A histidine sits in a loop at the edge of the binding site, offering hydrogen bonds beside a broad patch of aliphatic and aromatic side chains carried largely on strands. It belongs to the target, a metal-dependent hydrolase from Alistipes sp. CAG:29, shown here as a sequence that may be one domain of the protein. The binder is a 69-residue minibinder with three helices. All structures and binding outcomes below are computed predictions, and none comes from an experiment.

Target sequence: MLTPRSEILCDRTSAEAFEMNCYTMRPGSVATPLEGVKVEAVAAYNTSPEHRQFHPRAREDCGYVLTVGGTRIYIAGDTEPTPELKVLRNIDIAFLPVNQPYTMTVDQAVQAVKALAPTIFYPYHYGQVEEKTDLDRLVSELEGVTEVRIRPME

Starting binder: MSLEALLALILLNVMKDDVNYELIRIVADAVADARGDKEDKEEVIKMAIKKYKKFMKKFKKAKKKKKKQ

Co-folded model of the target and the binder:
Amino acid sequence: MLTPRSEILCDRTSAEAFEMNCYTMRPGSVATPLEGVKVEAVAAYNTSPEHRQFHPRAREDCGYVLTVGGTRIYIAGDTEPTPELKVLRNIDIAFLPVNQPYTMTVDQAVQAVKALAPTIFYPYHYGQVEEKTDLDRLVSELEGVTEVRIRPME
Amino acid sequence: MSLEALLALILLNVMKDDVNYELIRIVADAVADARGDKEDKEEVIKMAIKKYKKFMKKFKKAKKKKKKQ
């Protein structure tokens, strides 16, 4: 049961960064924070040897699957394609990170989307960081696979 | 927990600095459809974004403070 102070769901890394009390989620955790809303925590980490240090598995960072009204929405967090991602089923809408060098390359995002087979895919984190994401290639390689939606970031 | 708080937490936990507000709209739409509360979703979205921005302001202040230590 959540306490009155615990109005936030987050992984340990986020709780420490925001200096907030939260109901701590770990990979595999399931919560129903609101009637009709199920939240499942999914491990978020980098798998490639070159980038593993950016998002190490041992930190237990999370992405989430939200199940609301029969719609399943996957928000990956900061991750490369993981075994945990590849076994997710019935994902209707996927939000996957594509900021280089920290998260997915275009090739990795294509791999992840093909594994998830969502109806709609929203790339995020493609802003002006160290390396610009080739969104045109991402869209072209996913033609006929999913509806890719590019939306303005803030 | 309220819906706007949940939406704000999703933005904080996952999107962080590089926000995609479409997630908030998708979840709000799905909940409104499931509950039949069609007119409330725009207020919920507005409140969620406001709450998220408030938390991000605190987060940036805290991060700046830790760097000085």
């Amino acid at each position: 049961m959540l306490t009155p102070r615990s109005e936030i769901l987050c992984d340990r890394t986020s709780a420490e960064a925001f200096e907030m009390n939260c109901y701590t989620m770990r990979p595999g955790s399931v919560a129903t924070p609101l009637e009709g809303v199920k939240v499942e925590a999914v491990a978020a980490y980098n798998t490639s040897p070159e980038h593993r240090q950016f998002h190490p598995r041992a930190r237990e960072d999370c992405g989430y699957v939200l199940t609301v009204g029969g719609t399943r929405i996957y928000i990956a967090g900061d991750t490369e394609p993981t075994p945990e991602l590849k076994v997710l089923r019935n994902i209707d809408i996927a939000f996957l990170p594509v900021n280089q060098p920290y998260t997915m390359t275009v090739d990795q995002a294509v791999q992840a989307v093909k594994a998830l087979a969502p109806t709609i895919f929203y790339p995020y984190h493609y802003g002006q960081v160290e390396e610009k994401t080739d969104l045109d290639r991402l869209v072209s390689e996913l033609e006929g696979v999913t509806e890719v939606r590019i939306r303005p970031m803030e | 927990m309220s819906l706007e708080a949940l939406l704000a937490l999703i933005l904080l936990n996952v999107m962080k600095d590089d926000v995609n507000y479409e997630l908030i709209r998708i979840v709000a739409d799905a909940v409104a459809d499931a509950r039949g509360d069609k007119e409330d979703k725009e207020e919920v979205i507005k409140m969620a974004i406001k709450k998220y921005k408030k938390f991000m302001k605190k987060f940036k202040k805290a991060k700046k403070k830790k760097k000085k230590q």

At the start, the binder's first two helices lay L6, I10, V14, L23, I26, V27 and V31 across a surface that includes the target's P33, L66, V68, I75, F95, Y122 and Y124. The loop between these helices approaches the histidine, H125, while the third helix reaches the target's F18. Mutations always refer to the binder, and each variant is compared with the parent, the best design up to that point.

## Variant 1: M1Q

M1Q leaves computed binding about the same. The binder's first methionine lies against the target's E7, I8 and P33, whereas the more polar glutamine finds no lasting partner. The binder's F55 also loses touch with the target's M20. These peripheral contacts appear to contribute little, and the starting design remains the parent.

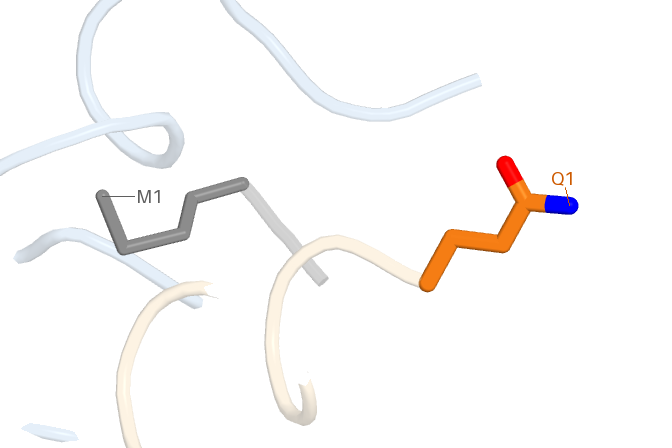
M1Q, with the old binder laid onto the new pose and no target residue near enough to draw; close-ups show old side chains in gray, new ones in orange and target residues in blue. Each close-up shows one of several predicted models, with close polar atoms joined by dashes; some don't hold up in repeat predictions, and the text doesn't count them.

## Variant 2: L23M/R35K

With L23M/R35K, predicted binding is essentially unchanged. In the second helix, methionine keeps leucine's contacts with the target's I75 and F95 and adds Y124. R35 only grazes the target's E35, and lysine has no consistent contact. The pose shifts, costing several interactions, including the hydrogen bond from the binder's D18 to the backbone of the target's H125. Gains and losses may offset each other, and neither mutation is kept.

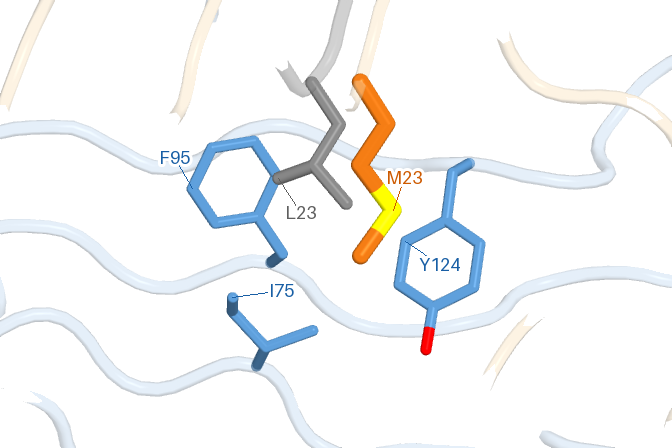
L23M beside the target's I75, F95 and Y124, with the old binder laid onto the new pose.

## Variant 3: N20E

N20E makes a better predicted binder. The asparagine, in the loop before the second helix, only brushes the target's F95, Y122, P123 and R151. Glutamate instead rests against the target's H125 and hydrogen bonds to both its side chain and its backbone. A longer side chain ending in a carboxylate is well suited to reaching these donors.

The pose also shifts. The binder's D18 gives up its own bond to the H125 backbone, while L6, I10 and N13 gain contacts with the target's V39, Y64 and D11, respectively. The benefit may therefore come from both the new bonds and the reseated first helix. This variant becomes the parent.

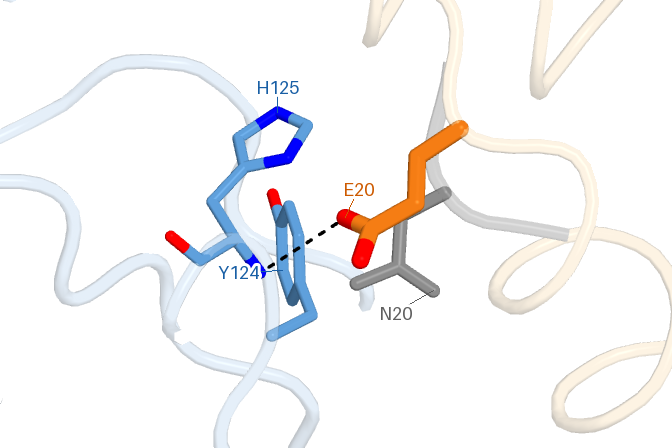
N20E near the target's Y124 and H125, with the old binder laid onto the new pose.

## Variant 4: N13Q

Computed binding drops sharply with N13Q. In the parent's first helix, N13 hydrogen bonds to the target's S14 and to the backbone of its L9 and D11, while touching C10, D11 and Y64. Glutamine retains only the Y64 contact. It has the same amide group, but one extra methylene probably carries that group past its partners. N13 stays.

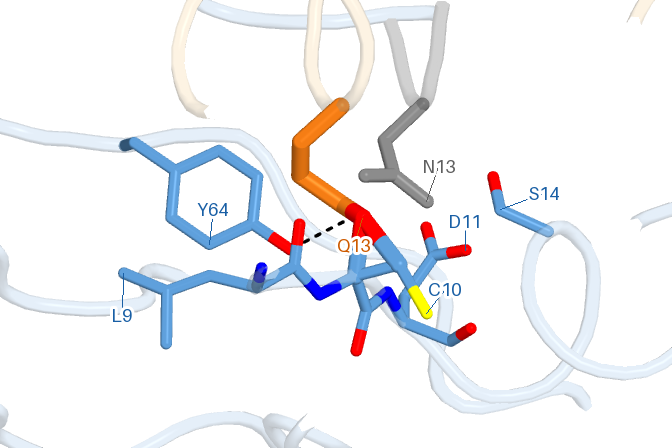
N13Q among the target's L9, C10, D11, S14 and Y64.

## Variant 5: E20L/A30V

The pair E20L/A30V gives a poorer predicted binder. Leucine touches the target's Y124, H125 and M153, but its side chain cannot make glutamate's hydrogen bonds. In the second helix, valine meets the target's I73 and I93 more fully than alanine does. The pose shifts, and the first helix loses contacts with the target's V37, V39 and Y64. The new hydrophobic contacts apparently fail to cover these losses, though the two mutations' effects cannot be separated. The parent is retained.

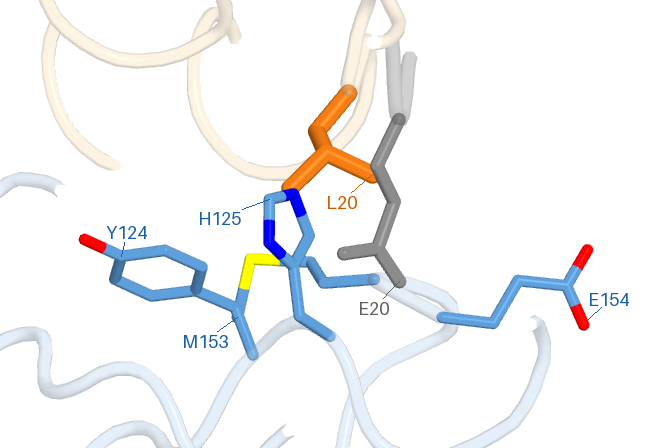
E20L alongside the target's Y124, H125, M153 and E154.

## Variant 6: L3M/E20K

L3M/E20K sends computed binding far down. In the parent, L3 touches the target's L34 from the start of the first helix, and E20 bonds to the target's H125. The variant cannot be placed reliably on the target, so there are no new contacts to interpret. Replacing a hydrogen bond acceptor with a positively charged donor is a plausible cause, but L3M may also contribute. Both are discarded.

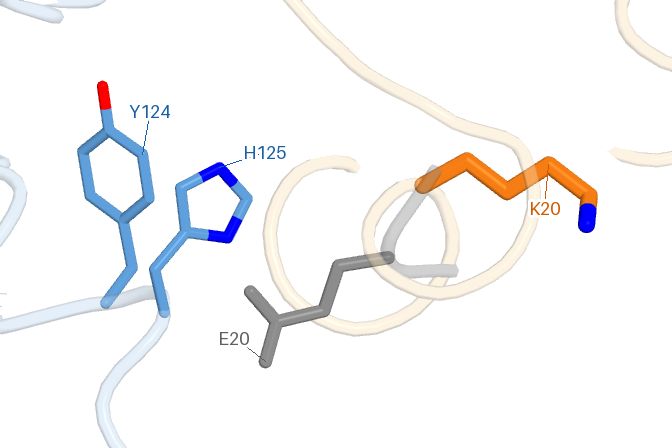
E20K near the target's Y124 and H125, with the variant laid onto the earlier design's pose.

## Variant 7: I26M/K63R

I26M/K63R has no clear effect on predicted binding. Methionine in the second helix meets the same target residues as isoleucine: F95, Y122 and R151. In the third helix, arginine skims the target's A17 just as lysine does. Both positions seem to tolerate these conservative changes, and the parent stays as it is.

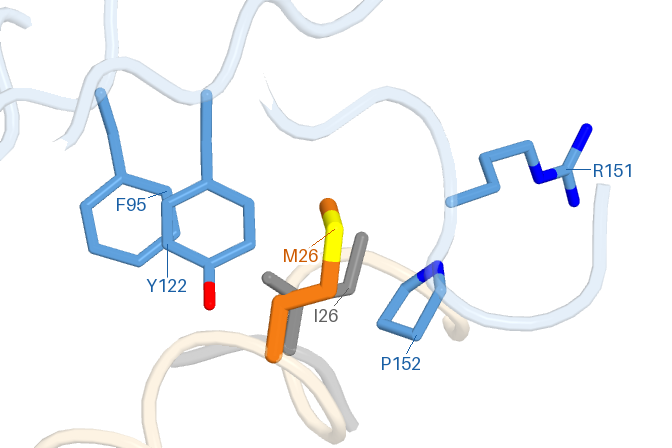
I26M next to the target's F95, Y122, R151 and P152.

## Variant 8: V14M/K63Y

V14M/K63Y is a much poorer predicted binder. The parent's V14, in the first helix, nestles against the target's Y64, I75 and G77, while K63 hardly reaches the target's A17. No dependable binding arrangement emerges for the variant. Methionine may be too long for the space that valine fills, although the tyrosine has not been tested separately. Neither is carried forward.

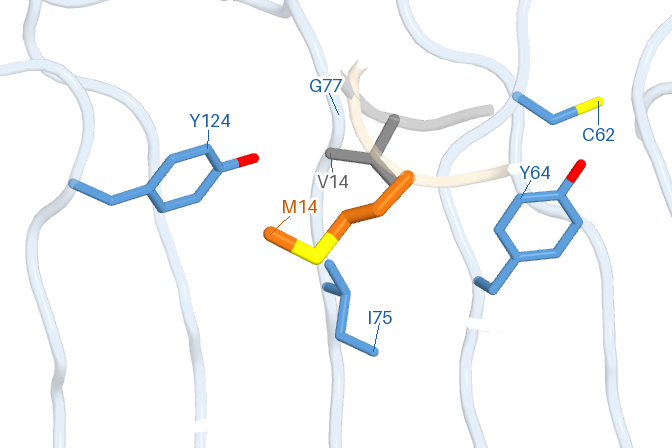
V14M amid the target's C62, Y64, I75, G77 and Y124.

## Variant 9: E22N/I26T

Computed binding goes up with E22N/I26T, both in the second helix. E22 touches the target's M153, whereas asparagine lies against the target's R151 and hydrogen bonds to its backbone. Threonine preserves isoleucine's contacts with the target's F95, Y122 and R151 using a smaller, more polar side chain.

The binder's D18 also gains a hydrogen bond to the target's H125 and no longer sits close to the like-charged D78 of the target. Relief of that repulsion may help, but neither mutation can take the credit alone. Both join N20E in the new parent.

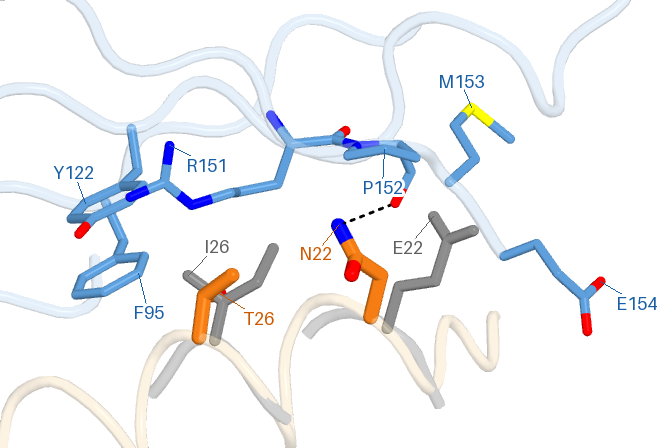
I26T and E22N with the target's F95, Y122, R151, P152, M153 and E154.

## Variant 10: V19I/F55H

A large fall in computed binding follows V19I/F55H. In the loop, V19 has only a glancing contact with the target's Q128, and the isoleucine forms a backbone hydrogen bond to it. In the third helix, histidine grazes the target's F18, as phenylalanine does, and also its M20. The binder's D18 loses its bond to the target's H125, but these modest changes do not readily explain so large a fall. The parent is unchanged.

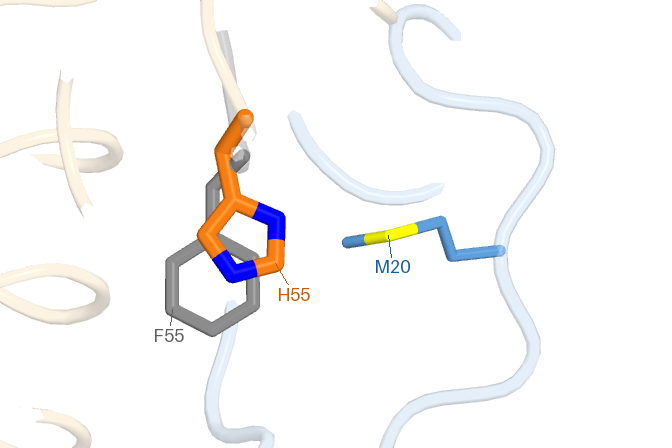
F55H near the target's M20.

## Variant 11: K16R/E20R

K16R/E20R, a double change in the loop, yields a far poorer predicted binder. Arginine at 16 keeps lysine's salt bridges to the target's D11 and D61 and its contact with T13, and adds a hydrogen bond to S14. Arginine at 20 leaves the target's H125 for M153 and E154, and the binder's D18 loses H125 too. The loop's release of this histidine probably outweighs the added bond. The variant is set aside.

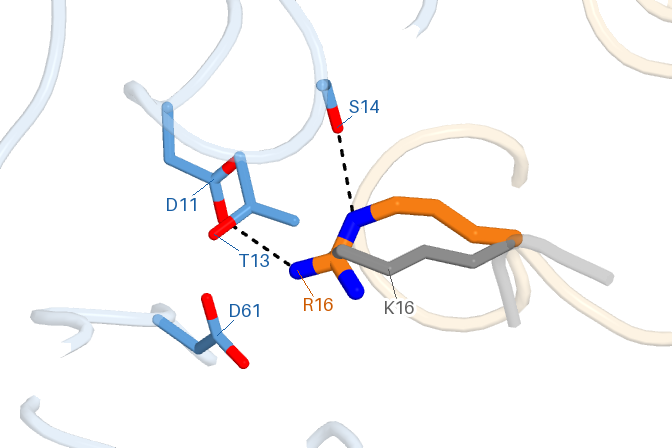
K16R with the target's D11, T13, S14 and D61.

## Variant 12: V31F

On its own, V31F lowers computed binding greatly. Valine in the second helix sits against the target's V68, but with phenylalanine the complex has no trustworthy pose. Both side chains are hydrophobic, so the likely problem is shape: a rigid ring may not fit where the helix lies close to the target. V31 is kept.

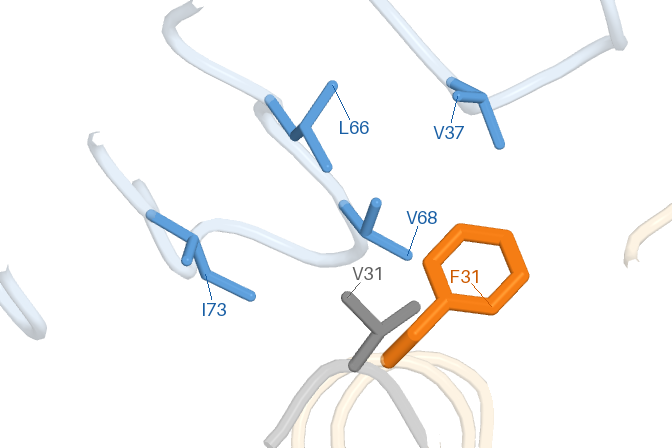
V31F near the target's V37, L66, V68 and I73.

## Variant 13: K16R

K16R alone is a poorer predicted binder than the parent. The salt bridges to the target's D11 and D61 survive, but the T13 contact goes and arginine approaches the target's R59, another positive charge. The binder's N13 loses its bond to the backbone of the target's L9, and D18 again loses the target's H125. Since the D18 loss occurs in both variants containing K16R, the bulkier group may unsettle the loop. Lysine stays.

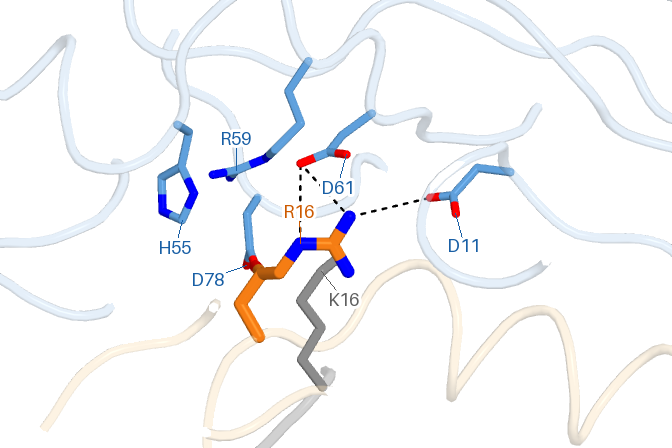
K16R among the target's D11, H55, R59, D61 and D78, with the old binder laid onto the new pose.

## Variant 14: E20R

Computed binding also goes down with E20R alone. Arginine makes only faint contact with the target's H125, Q128, M153 and E154, forfeiting glutamate's hydrogen bonds. The binder's N22 and T26 lose their interactions with the target's R151, and a new bond from the binder's K66 to the backbone of the target's E16 apparently does not compensate. Each arginine mutation is thus unfavorable by itself, consistent with the larger drop when they are combined. E20 remains.

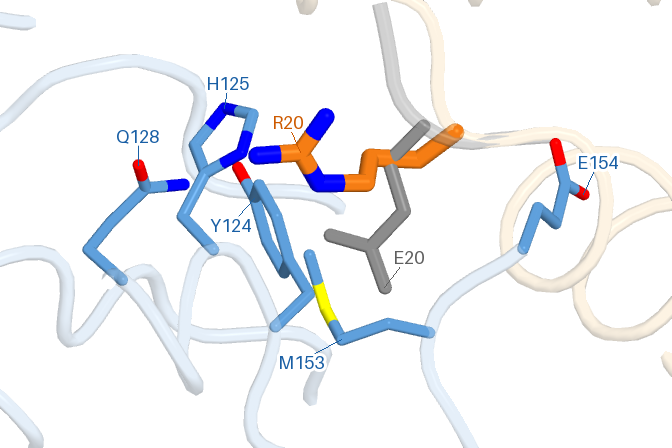
E20R beside the target's Y124, H125, Q128, M153 and E154.

## Variant 15: D18S/D33E

D18S/D33E raises computed binding. The loop's D18 hydrogen bonds to the target's H125, while serine only just reaches it. Position 33, in the second helix, has no persistent target contact as either aspartate or glutamate. The binder's E20 gains a contact with the target's M153, and N22 loses its bond to the backbone of the target's R151.

These contacts do not explain the gain. Removing a negative charge near the target's D78 could help, as could glutamate's greater helix propensity, but neither effect is isolated. Both mutations enter the parent.

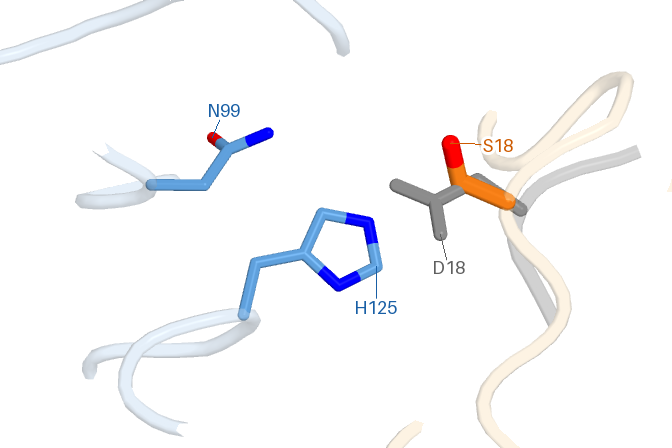
D18S near the target's N99 and H125.

## Variant 16: L9Y/V14A

With L9Y/V14A, both in the first helix, computed binding falls steeply. The binder's L9 lies against the target's I8 and L9, whereas tyrosine scarcely meets the latter. Alanine at 14 keeps the target's Y64 but loses I75 and G77. Despite a few gains elsewhere, the binder's L6 and I10 lose the target's V39, and V31 loses the target's V68. Poorer fit at either mutated position could loosen the wider hydrophobic interface. The parent is kept.

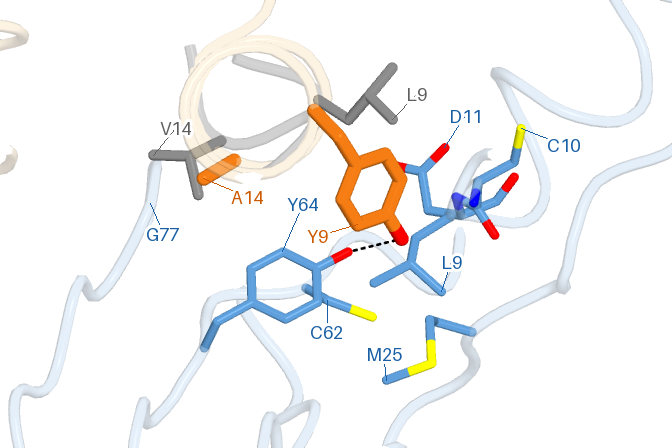
V14A and L9Y with the target's L9, C10, D11, M25, C62, Y64 and G77.

## The resulting design

The best design overall is variant 15, which carries D18S/N20E/E22N/I26T/D33E. It is a far better predicted binder than the starting design, and its interface is modelled with confidence.

Final binder: MSLEALLALILLNVMKDSVEYNLIRTVADAVAEARGDKEDKEEVIKMAIKKYKKFMKKFKKAKKKKKKQ

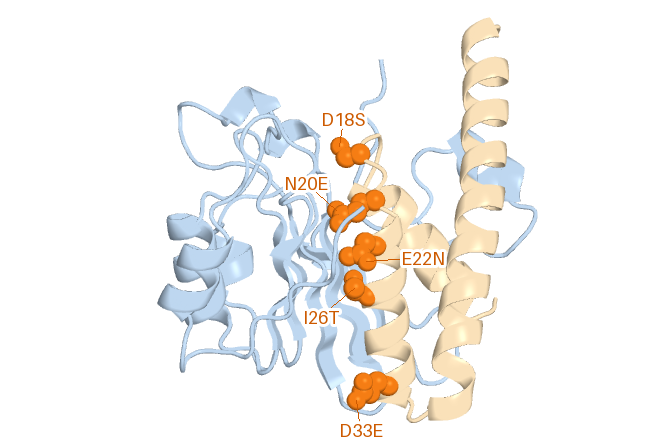
The whole final complex, with the target in pale blue, the binder in pale orange and side chains that differ from the start as orange spheres.

## What this target wants

The predictions favor a closely fitted aliphatic face. The binder's L6, L9, I10 and V14 cover the target's I8, L9, P33, V39, Y64 and I75, while L23, V27 and V31 meet its Y124, F95, I75 and V68. Beside the target's F95 and Y122, position 26 accepts isoleucine, methionine or threonine. The binder's K58 and F59 add contacts with the target's F18.

Around this face, the predictions favor specific polar side chains: asparagine at 13 by the target's C10, lysine at 16 for a salt bridge to its D61, and glutamate at 20. E20 arrives with hydrogen bonds to the target's H125, although its clear contact in the final model is with M153, so those bonds may not be the whole explanation. N22 with T26, and S18 with E33, are favored as pairs.

The changes to avoid, judging by computed binding, are glutamine at 13, arginine at 16 or 20, and an aromatic ring at 31. Resizing V14 or putting leucine or lysine at 20 also looks unfavorable, though these were tested only alongside other mutations.